The target was an anti-sigma factor antagonist from Synechococcales.

Target sequence: MDLSVLSESHTNYWLVTLKGDIDTKTAPSLLDALTKIDLSILSELRIDMAAVGFLSSAGLRAFVFAKQKMPFESRLILIGTNAEIADVINKTGLTQAITLVADHESIQ

Starting nanobody, numbered sequentially along the chain: QVQLVESGGGSVQAGGSLRLSCAASGVTLSDYNIGWFRQAPGKQREFVAAIKSIDGRIYYADSVKGRFTITRDNAKNTMYLQMDSLKPEDTAVYYCNALRFTPDAFLKNYWGQGTQVTVSS

In silico complex, binder last:
Amino acid sequence: MDLSVLSESHTNYWLVTLKGDIDTKTAPSLLDALTKIDLSILSELRIDMAAVGFLSSAGLRAFVFAKQKMPFESRLILIGTNAEIADVINKTGLTQAITLVADHESIQ
Amino acid sequence: QVQLVESGGGSVQAGGSLRLSCAASGVTLSDYNIGWFRQAPGKQREFVAAIKSIDGRIYYADSVKGRFTITRDNAKNTMYLQMDSLKPEDTAVYYCNALRFTPDAFLKNYWGQGTQVTVSS
């Protein structure tokens, strides 16, 4: 399945909207989009995952890459992850460093 | 066994200085994002200062910039927080933290037990 990646700069955050599956074949497209963002100065990165059905380890490493490049106090927020994806993120301990929210309105 | 042990806390008058130490065993601190957090009574734990492992960048909370200095001594596997021009608002338990991502995207996150800092008027 293909992955659609839409990247948008906002005043106080950067939004990446994903549609499709994030697997071994598509994770490079996600990583490429993330490397185009100046992450080292970004306080908040939002990833809309509502239309994402699957997240591989390669995709998870792309999110870790982004978080590692961001400032220490920054937020990496995943929006609308399905239950299976949320479970994977929880079992890796990454919820201590990555924020999961149900929708855009839940972001404080 | 991983241990982070804070020391150097105590009581000082406003305007005074303290130096906190965090000695690590079971991990090599230079491989970790390392930092200091603090928690005042009735408040949430807040960020104070950190050094990122990937690039060595140093970060400070706005409330402590210019007054606090974080350093690391790799030979002693110890990090420090030099706290100058202390204010009563700096009164808190200070915790050291070490955090890294493994190659397989797991999080390793360790905390010390904390050391009390009390700043009186």

All structures and binding effects were computed rather than measured, and may be mistaken.

In the first trial, predicted affinity for the F101Y variant fell sharply. In the starting design, which served as the baseline, F101 of the binder's CDR3 packed against the target's helical residues V64, K67, Q68, L94 and A97. With tyrosine, no reliable pose emerged. The added hydroxyl may have lacked room or a hydrogen-bond partner in this largely nonpolar site.

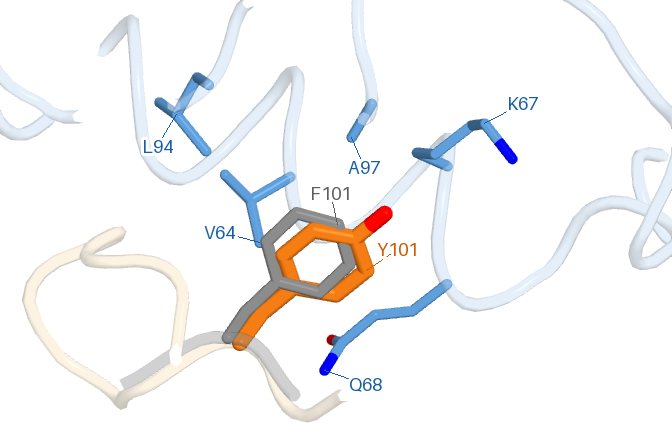
F101Y beside target V64, K67, Q68, L94 and A97, with the old side chain gray, the new one orange and the target residues blue. These views use one predicted model apiece and draw its polar contacts as dashes; the description keeps to bonds found in a majority of the models.

The Y59E replacement left predicted affinity about where it was. In CDR2, tyrosine had rested on the target's loop residues P71 and F72. Glutamate kept the P71 contact but traded packing on F72 for a hydrogen bond to its backbone. Binder R57 shifted its backbone hydrogen bond from target S40 to K69, and binder F101 lost touch with target K67. Gains and losses apparently balanced, and the baseline stood.

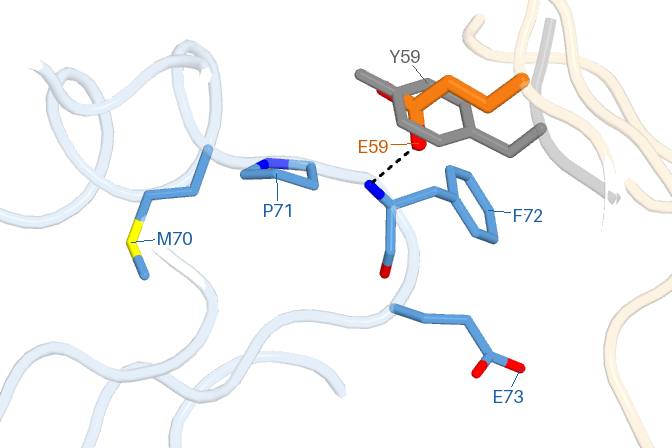
Y59E with target M70, P71, F72 and E73.

With R57S+F106G, the modelled complex was likely much looser than with the baseline. Binder R57 had hydrogen-bonded to the backbone of target S40, and binder F106 had packed on target T92. The variant could not be placed with confidence. Serine offers little reach and glycine no side chain, so either replacement might have removed needed support.

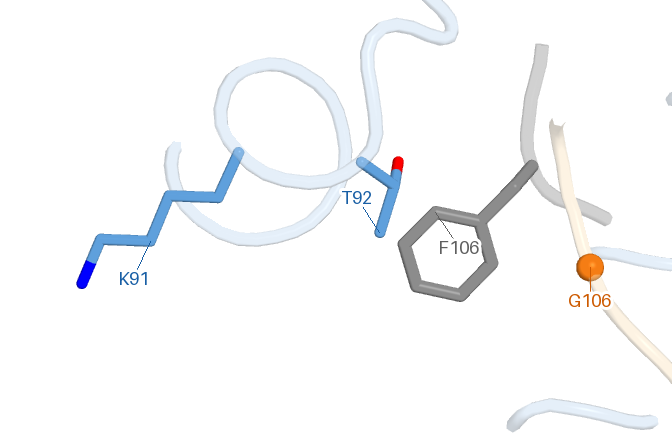
F106G with target K91 and T92.

Predicted binding after R57S+Y59W was far weaker, again without a dependable pose. Serine was probably too short to reach the target's S40 backbone, while tryptophan may have crowded target P71 and F72. This trial shared R57S with the previous one, which cast suspicion on that replacement without isolating it.

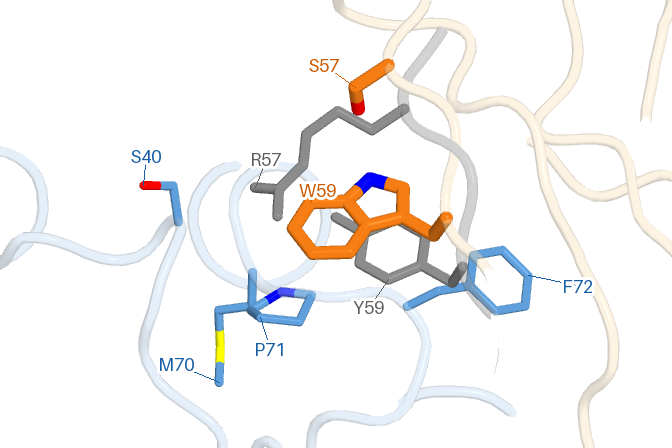
Y59W and R57S with target S40, M70, P71 and F72.

For I54D, the prediction was essentially unchanged binding. The CDR2 isoleucine only grazed target Q68, and aspartate only grazed target Q68 and K69. Neither side chain seemed close enough in this pose to matter much, and the replacement was not kept.

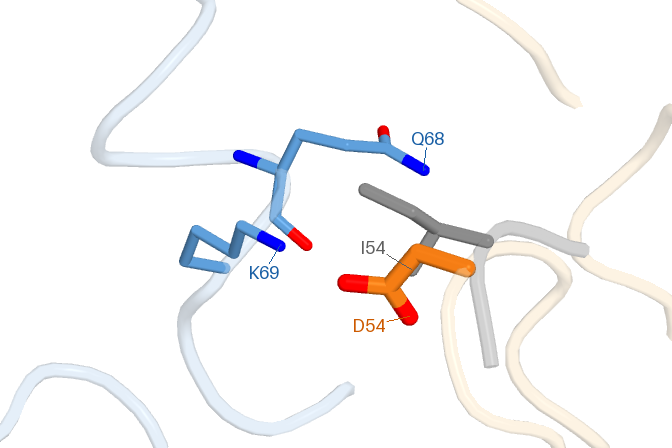
I54D with target Q68 and K69.

Predicted affinity for the F101S variant dropped steeply, and no convincing complex was found. A small polar serine could hardly cover the target surface around V64, L94 and A97 as the phenyl ring had. Together with F101Y, this suggested a site sensitive to both size and polarity.

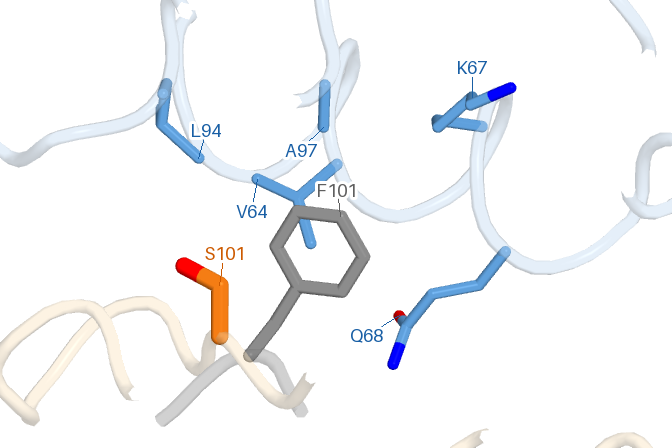
F101S, laid onto the earlier design's pose, with target V64, K67, Q68, L94 and A97.

The A105Y replacement severely compromised predicted affinity. The methyl group of A105, in CDR3, had sat against L60 on a target helix, whereas the tyrosine variant had no well-defined pose. The loop probably lay too close to the helix to admit a ring.

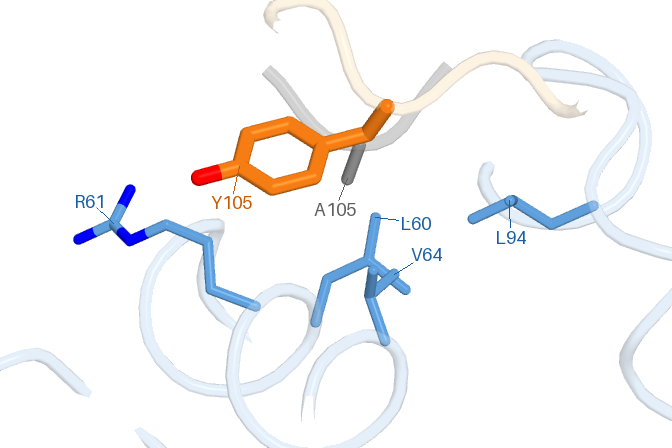
A105Y with target L60, R61, V64 and L94.

The modelled complex bearing A50G was likely tighter than that of the baseline. Alanine in CDR2 had packed on target F72, which glycine scarcely touched, but the surrounding contacts rearranged. Binder N33 now packed on target F72, binder K52 on target P71, and binder I54 on target Q68. Binder F37 left target F72, and binder K52 and R57 lost their hydrogen bonds to the backbones of target Q68 and S40, respectively. Removing the methyl group may have let the target's ring settle more comfortably. A50G entered the baseline.

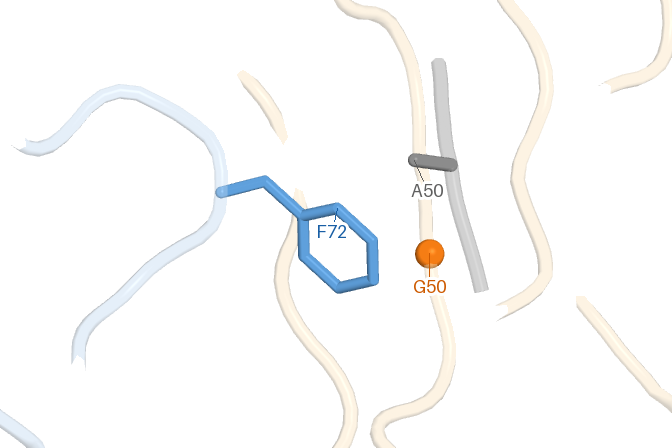
A50G with target F72.

After G50A+A105L, binding was predicted to be much weaker, and the pose became uncertain. Restoring alanine beside target F72 undid the preceding gain, but the starting design had docked well with that alanine. The loss of the pose therefore pointed to leucine at binder position 105, which, like tyrosine, was probably too bulky beside target L60.

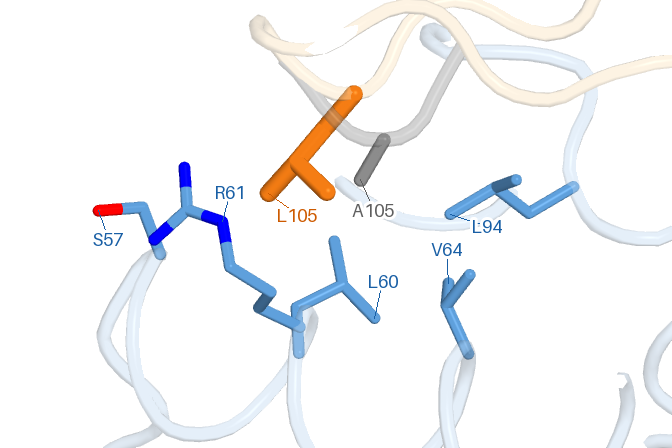
A105L with target S57, L60, R61, V64 and L94.

The prediction for F101G+L107A was a large loss of binding, with no trustworthy pose. Glycine removed the ring that had lain on target V64, Q68, L94 and A97. Binder L107 had packed on target Q96 and formed a backbone-to-backbone hydrogen bond with target T92. Alanine could in principle keep that bond, but offered less packing. The earlier results at position 101 made F101G a plausible cause, leaving the cost of L107A unknown.

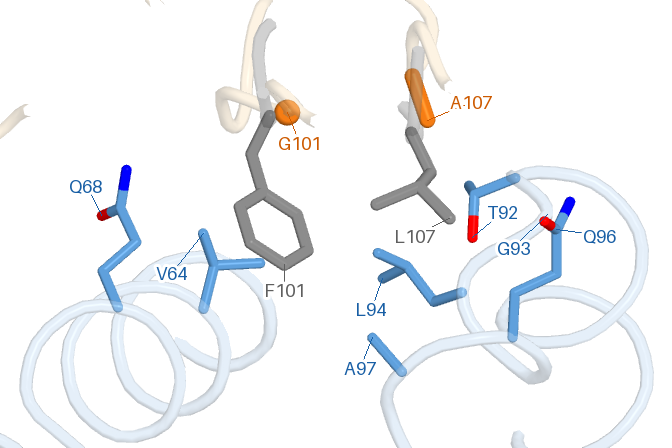
F101G and L107A, laid onto the earlier design's pose, with target V64, Q68, T92, G93, L94, Q96 and A97.

Predicted affinity for the G50F+D55Y variant went down greatly, and it found no settled position on the target. Phenylalanine put a ring where target F72 seemed to need space, while tyrosine removed the salt bridge between binder D55, in CDR2, and target K69. Either could have been responsible.

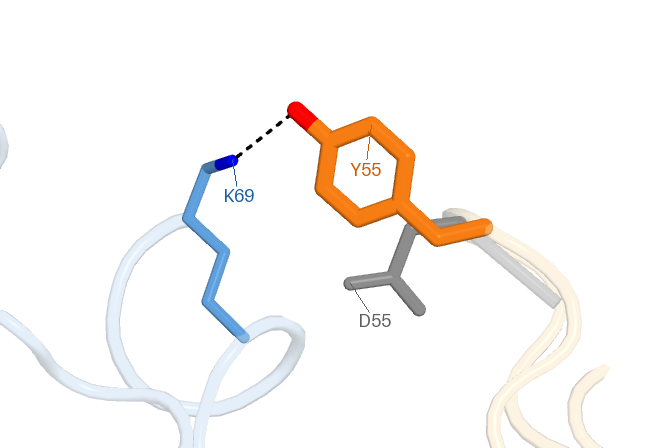
D55Y with target K69.

The K52R replacement cut predicted affinity heavily. Lysine had hydrogen-bonded to the backbone of target M70 and packed on target P71 and F72. Arginine bonded to the backbones of target K69 and M70 but gave up that packing. The binder also lost the salt bridge from D55 to target K69 and the contacts of R57 and Y59 with target S40. Added packing by binder F37, F101 and L107 did not compensate. Although the charge was conserved, the broader guanidinium group apparently fitted this loop poorly.

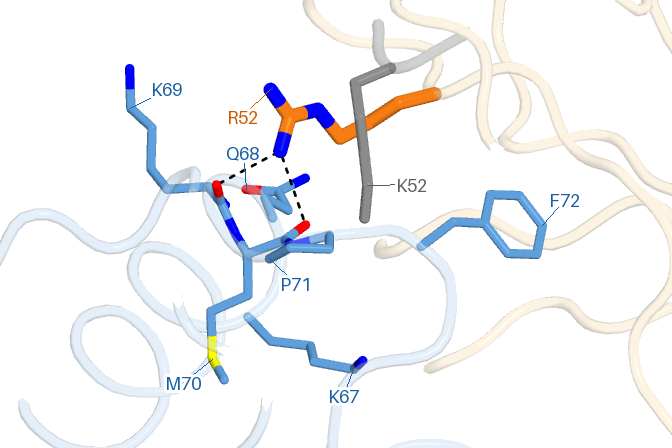
K52R with target K67, Q68, K69, M70, P71 and F72.

With G50N, the complex was predicted to be far looser than with the baseline, and its arrangement was unresolved. Asparagine placed a polar amide beside the ring of target F72, where glycine had left room. The preference for glycine over both alanine and asparagine suggested that empty space was this position's main contribution.

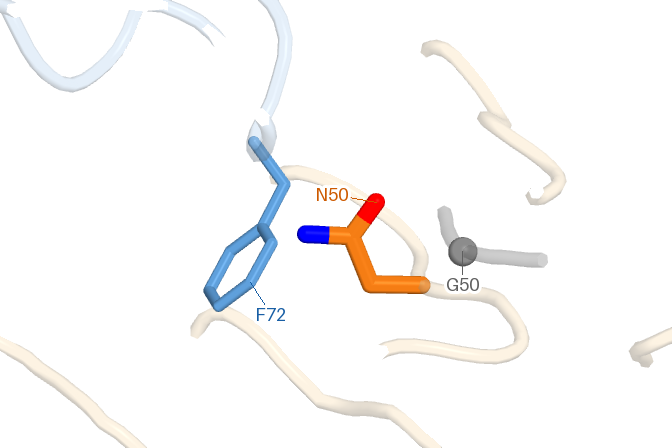
G50N with target F72.

Computed binding after D55Q+Y59L was much weaker, with no credible pose. Glutamine lacked the charge for the salt bridge to target K69. Leucine lacked both the hydroxyl that had bonded to the backbone of target S40 and the ring that had packed on target P71 and F72. The trial could not separate these effects.

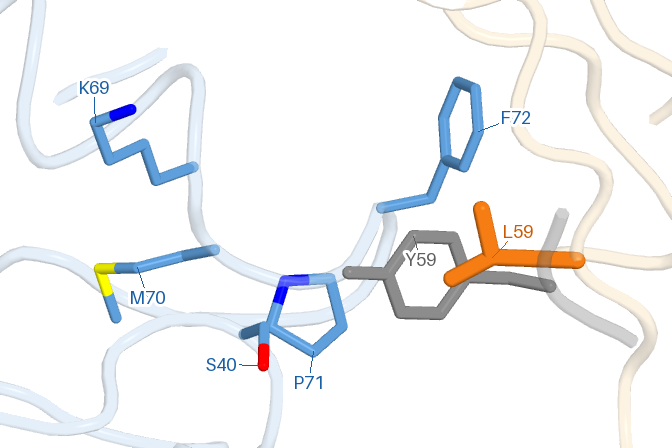
Y59L with target S40, K69, M70, P71 and F72.

Y59E, now tried in the presence of G50, was predicted to improve binding. Glutamate gave up tyrosine's hydrogen bond to target S40 but bonded to the backbone of target F72, this time while packing on both P71 and F72. Binder K52 and R57 gained hydrogen bonds to the backbones of target Q68 and K69, respectively, and binder L107 packed on target A97. Binder K52 left target P71, and the salt bridge from binder D55 was lost. The room made by G50 may have let glutamate pack and bond at once, which would explain why a previously neutral replacement helped. Y59E joined the baseline.

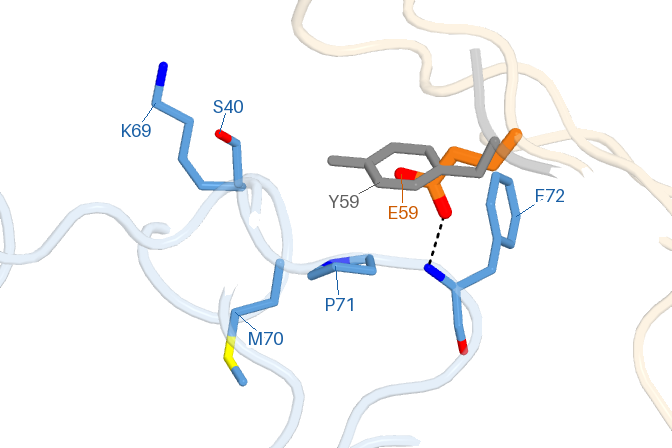
Y59E with target S40, K69, M70, P71 and F72.

Predicted affinity for the P103K variant stayed about the same. Proline and lysine at this CDR3 position each merely brushed target R61. The position seemed too peripheral for even a new positive charge to matter, and proline was retained.

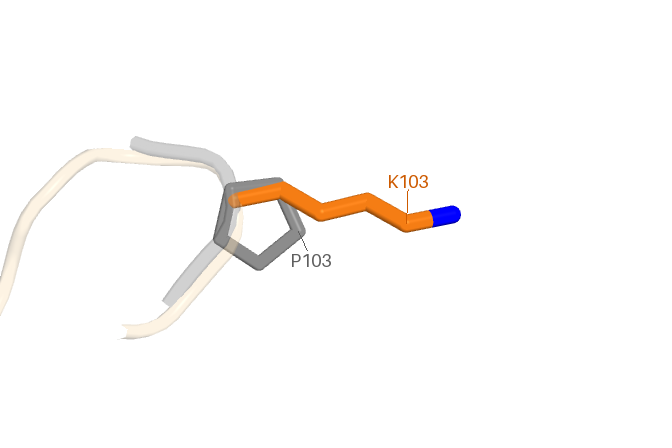
P103K, with no target residue close enough to be drawn.

The F106H replacement spared predicted affinity. Histidine packed on target T92 as phenylalanine had, suggesting that a smaller, more polar ring served equally well against threonine. With no clear gain, the baseline was unchanged.

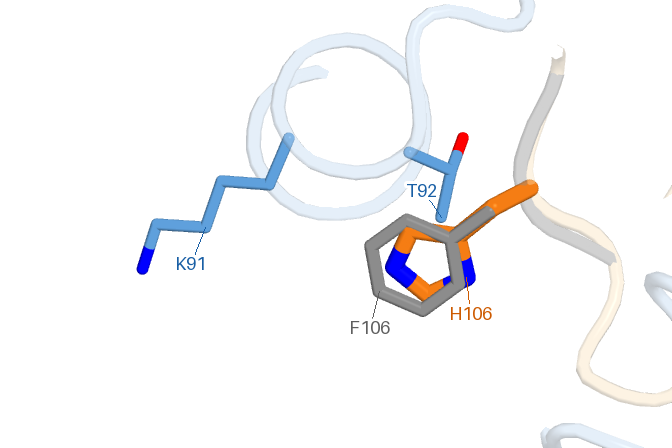
F106H with target K91 and T92.

The complex bearing K52Y was modelled as much looser than that of the baseline. Tyrosine kept lysine's hydrogen bond to the backbone of target M70 and its packing on F72. It lost the bond to the target's Q68 backbone, but added one to the F72 backbone and packed on P71. Meanwhile, binder I54 lost contact with target Q68 and K69, and binder R57 with target S40. As with arginine, a bulkier side chain seemed to make its own contacts at its neighbors' expense.

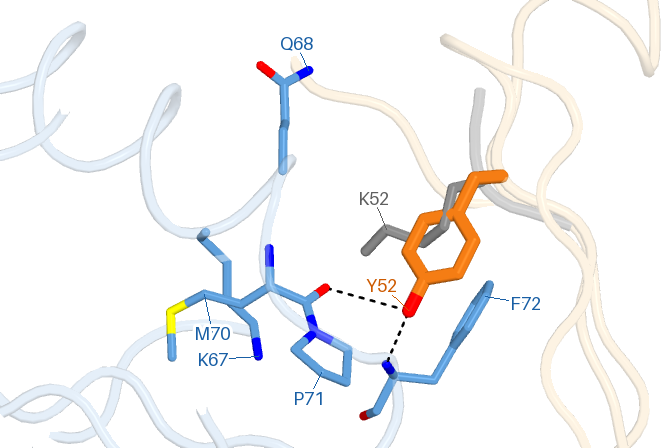
K52Y with target K67, Q68, M70, P71 and F72.

Predicted binding after I54D+F106H was stronger. By now, binder I54 packed on target Q68 and K69. Aspartate kept the packing on Q68, hydrogen-bonded to it, and formed a salt bridge with K69. Binder N33 also gained a hydrogen bond to target Q68, while binder L107 lost its contact with target A97. Histidine again packed on target T92. Since F106H alone had been neutral on this baseline, D54 was the likelier source of the gain, although a joint effect remained possible. Unlike in its earlier trial, the aspartate lay within bonding distance of its partners. Both replacements were kept.

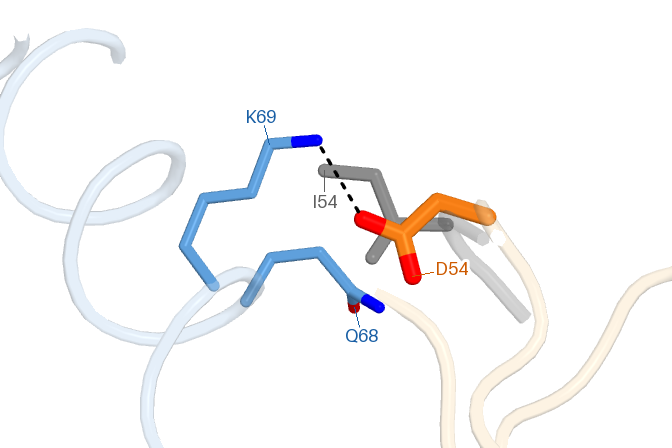
I54D with target Q68 and K69.

The best design overall carried A50G+I54D+Y59E+F106H. It had a confidently modelled interface and was predicted to bind far better than the starting design.

Final sequence: QVQLVESGGGSVQAGGSLRLSCAASGVTLSDYNIGWFRQAPGKQREFVAGIKSDDGRIEYADSVKGRFTITRDNAKNTMYLQMDSLKPEDTAVYYCNALRFTPDAHLKNYWGQGTQVTVSS

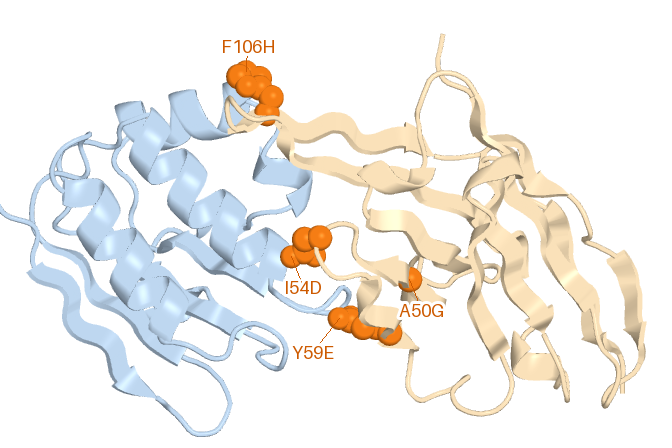
The whole final complex, with the target pale blue, the binder pale orange and the side chains that differ from the start as orange spheres.

The predictions favored a binder that held two neighboring regions of this target. On the helical surface, they favored phenylalanine at binder position 101, against target V64, L94 and A97, and a small alanine at 105, against target L60. Either phenylalanine or histidine at 106 could cover target T92. Binder L107 and N109 completed this side with hydrogen bonds to target T92 and Q96, respectively, although neither was tested alone.

Around the target's F72 loop, the predictions favored glycine at binder position 50, with N33 and F47 packing on the target's ring. Lysine at 52, arginine at 57 and glutamate at 59 bonded to the target's backbone, while aspartate at 54 met the side chains of target Q68 and K69. Both acidic residues appeared useful only after other replacements were in place, so a neutral replacement could merit another trial on a new baseline. The predictions argued against bulk at binder positions 50 and 105, a smaller or more polar residue at 101, and arginine or tyrosine in place of the slender lysine at 52.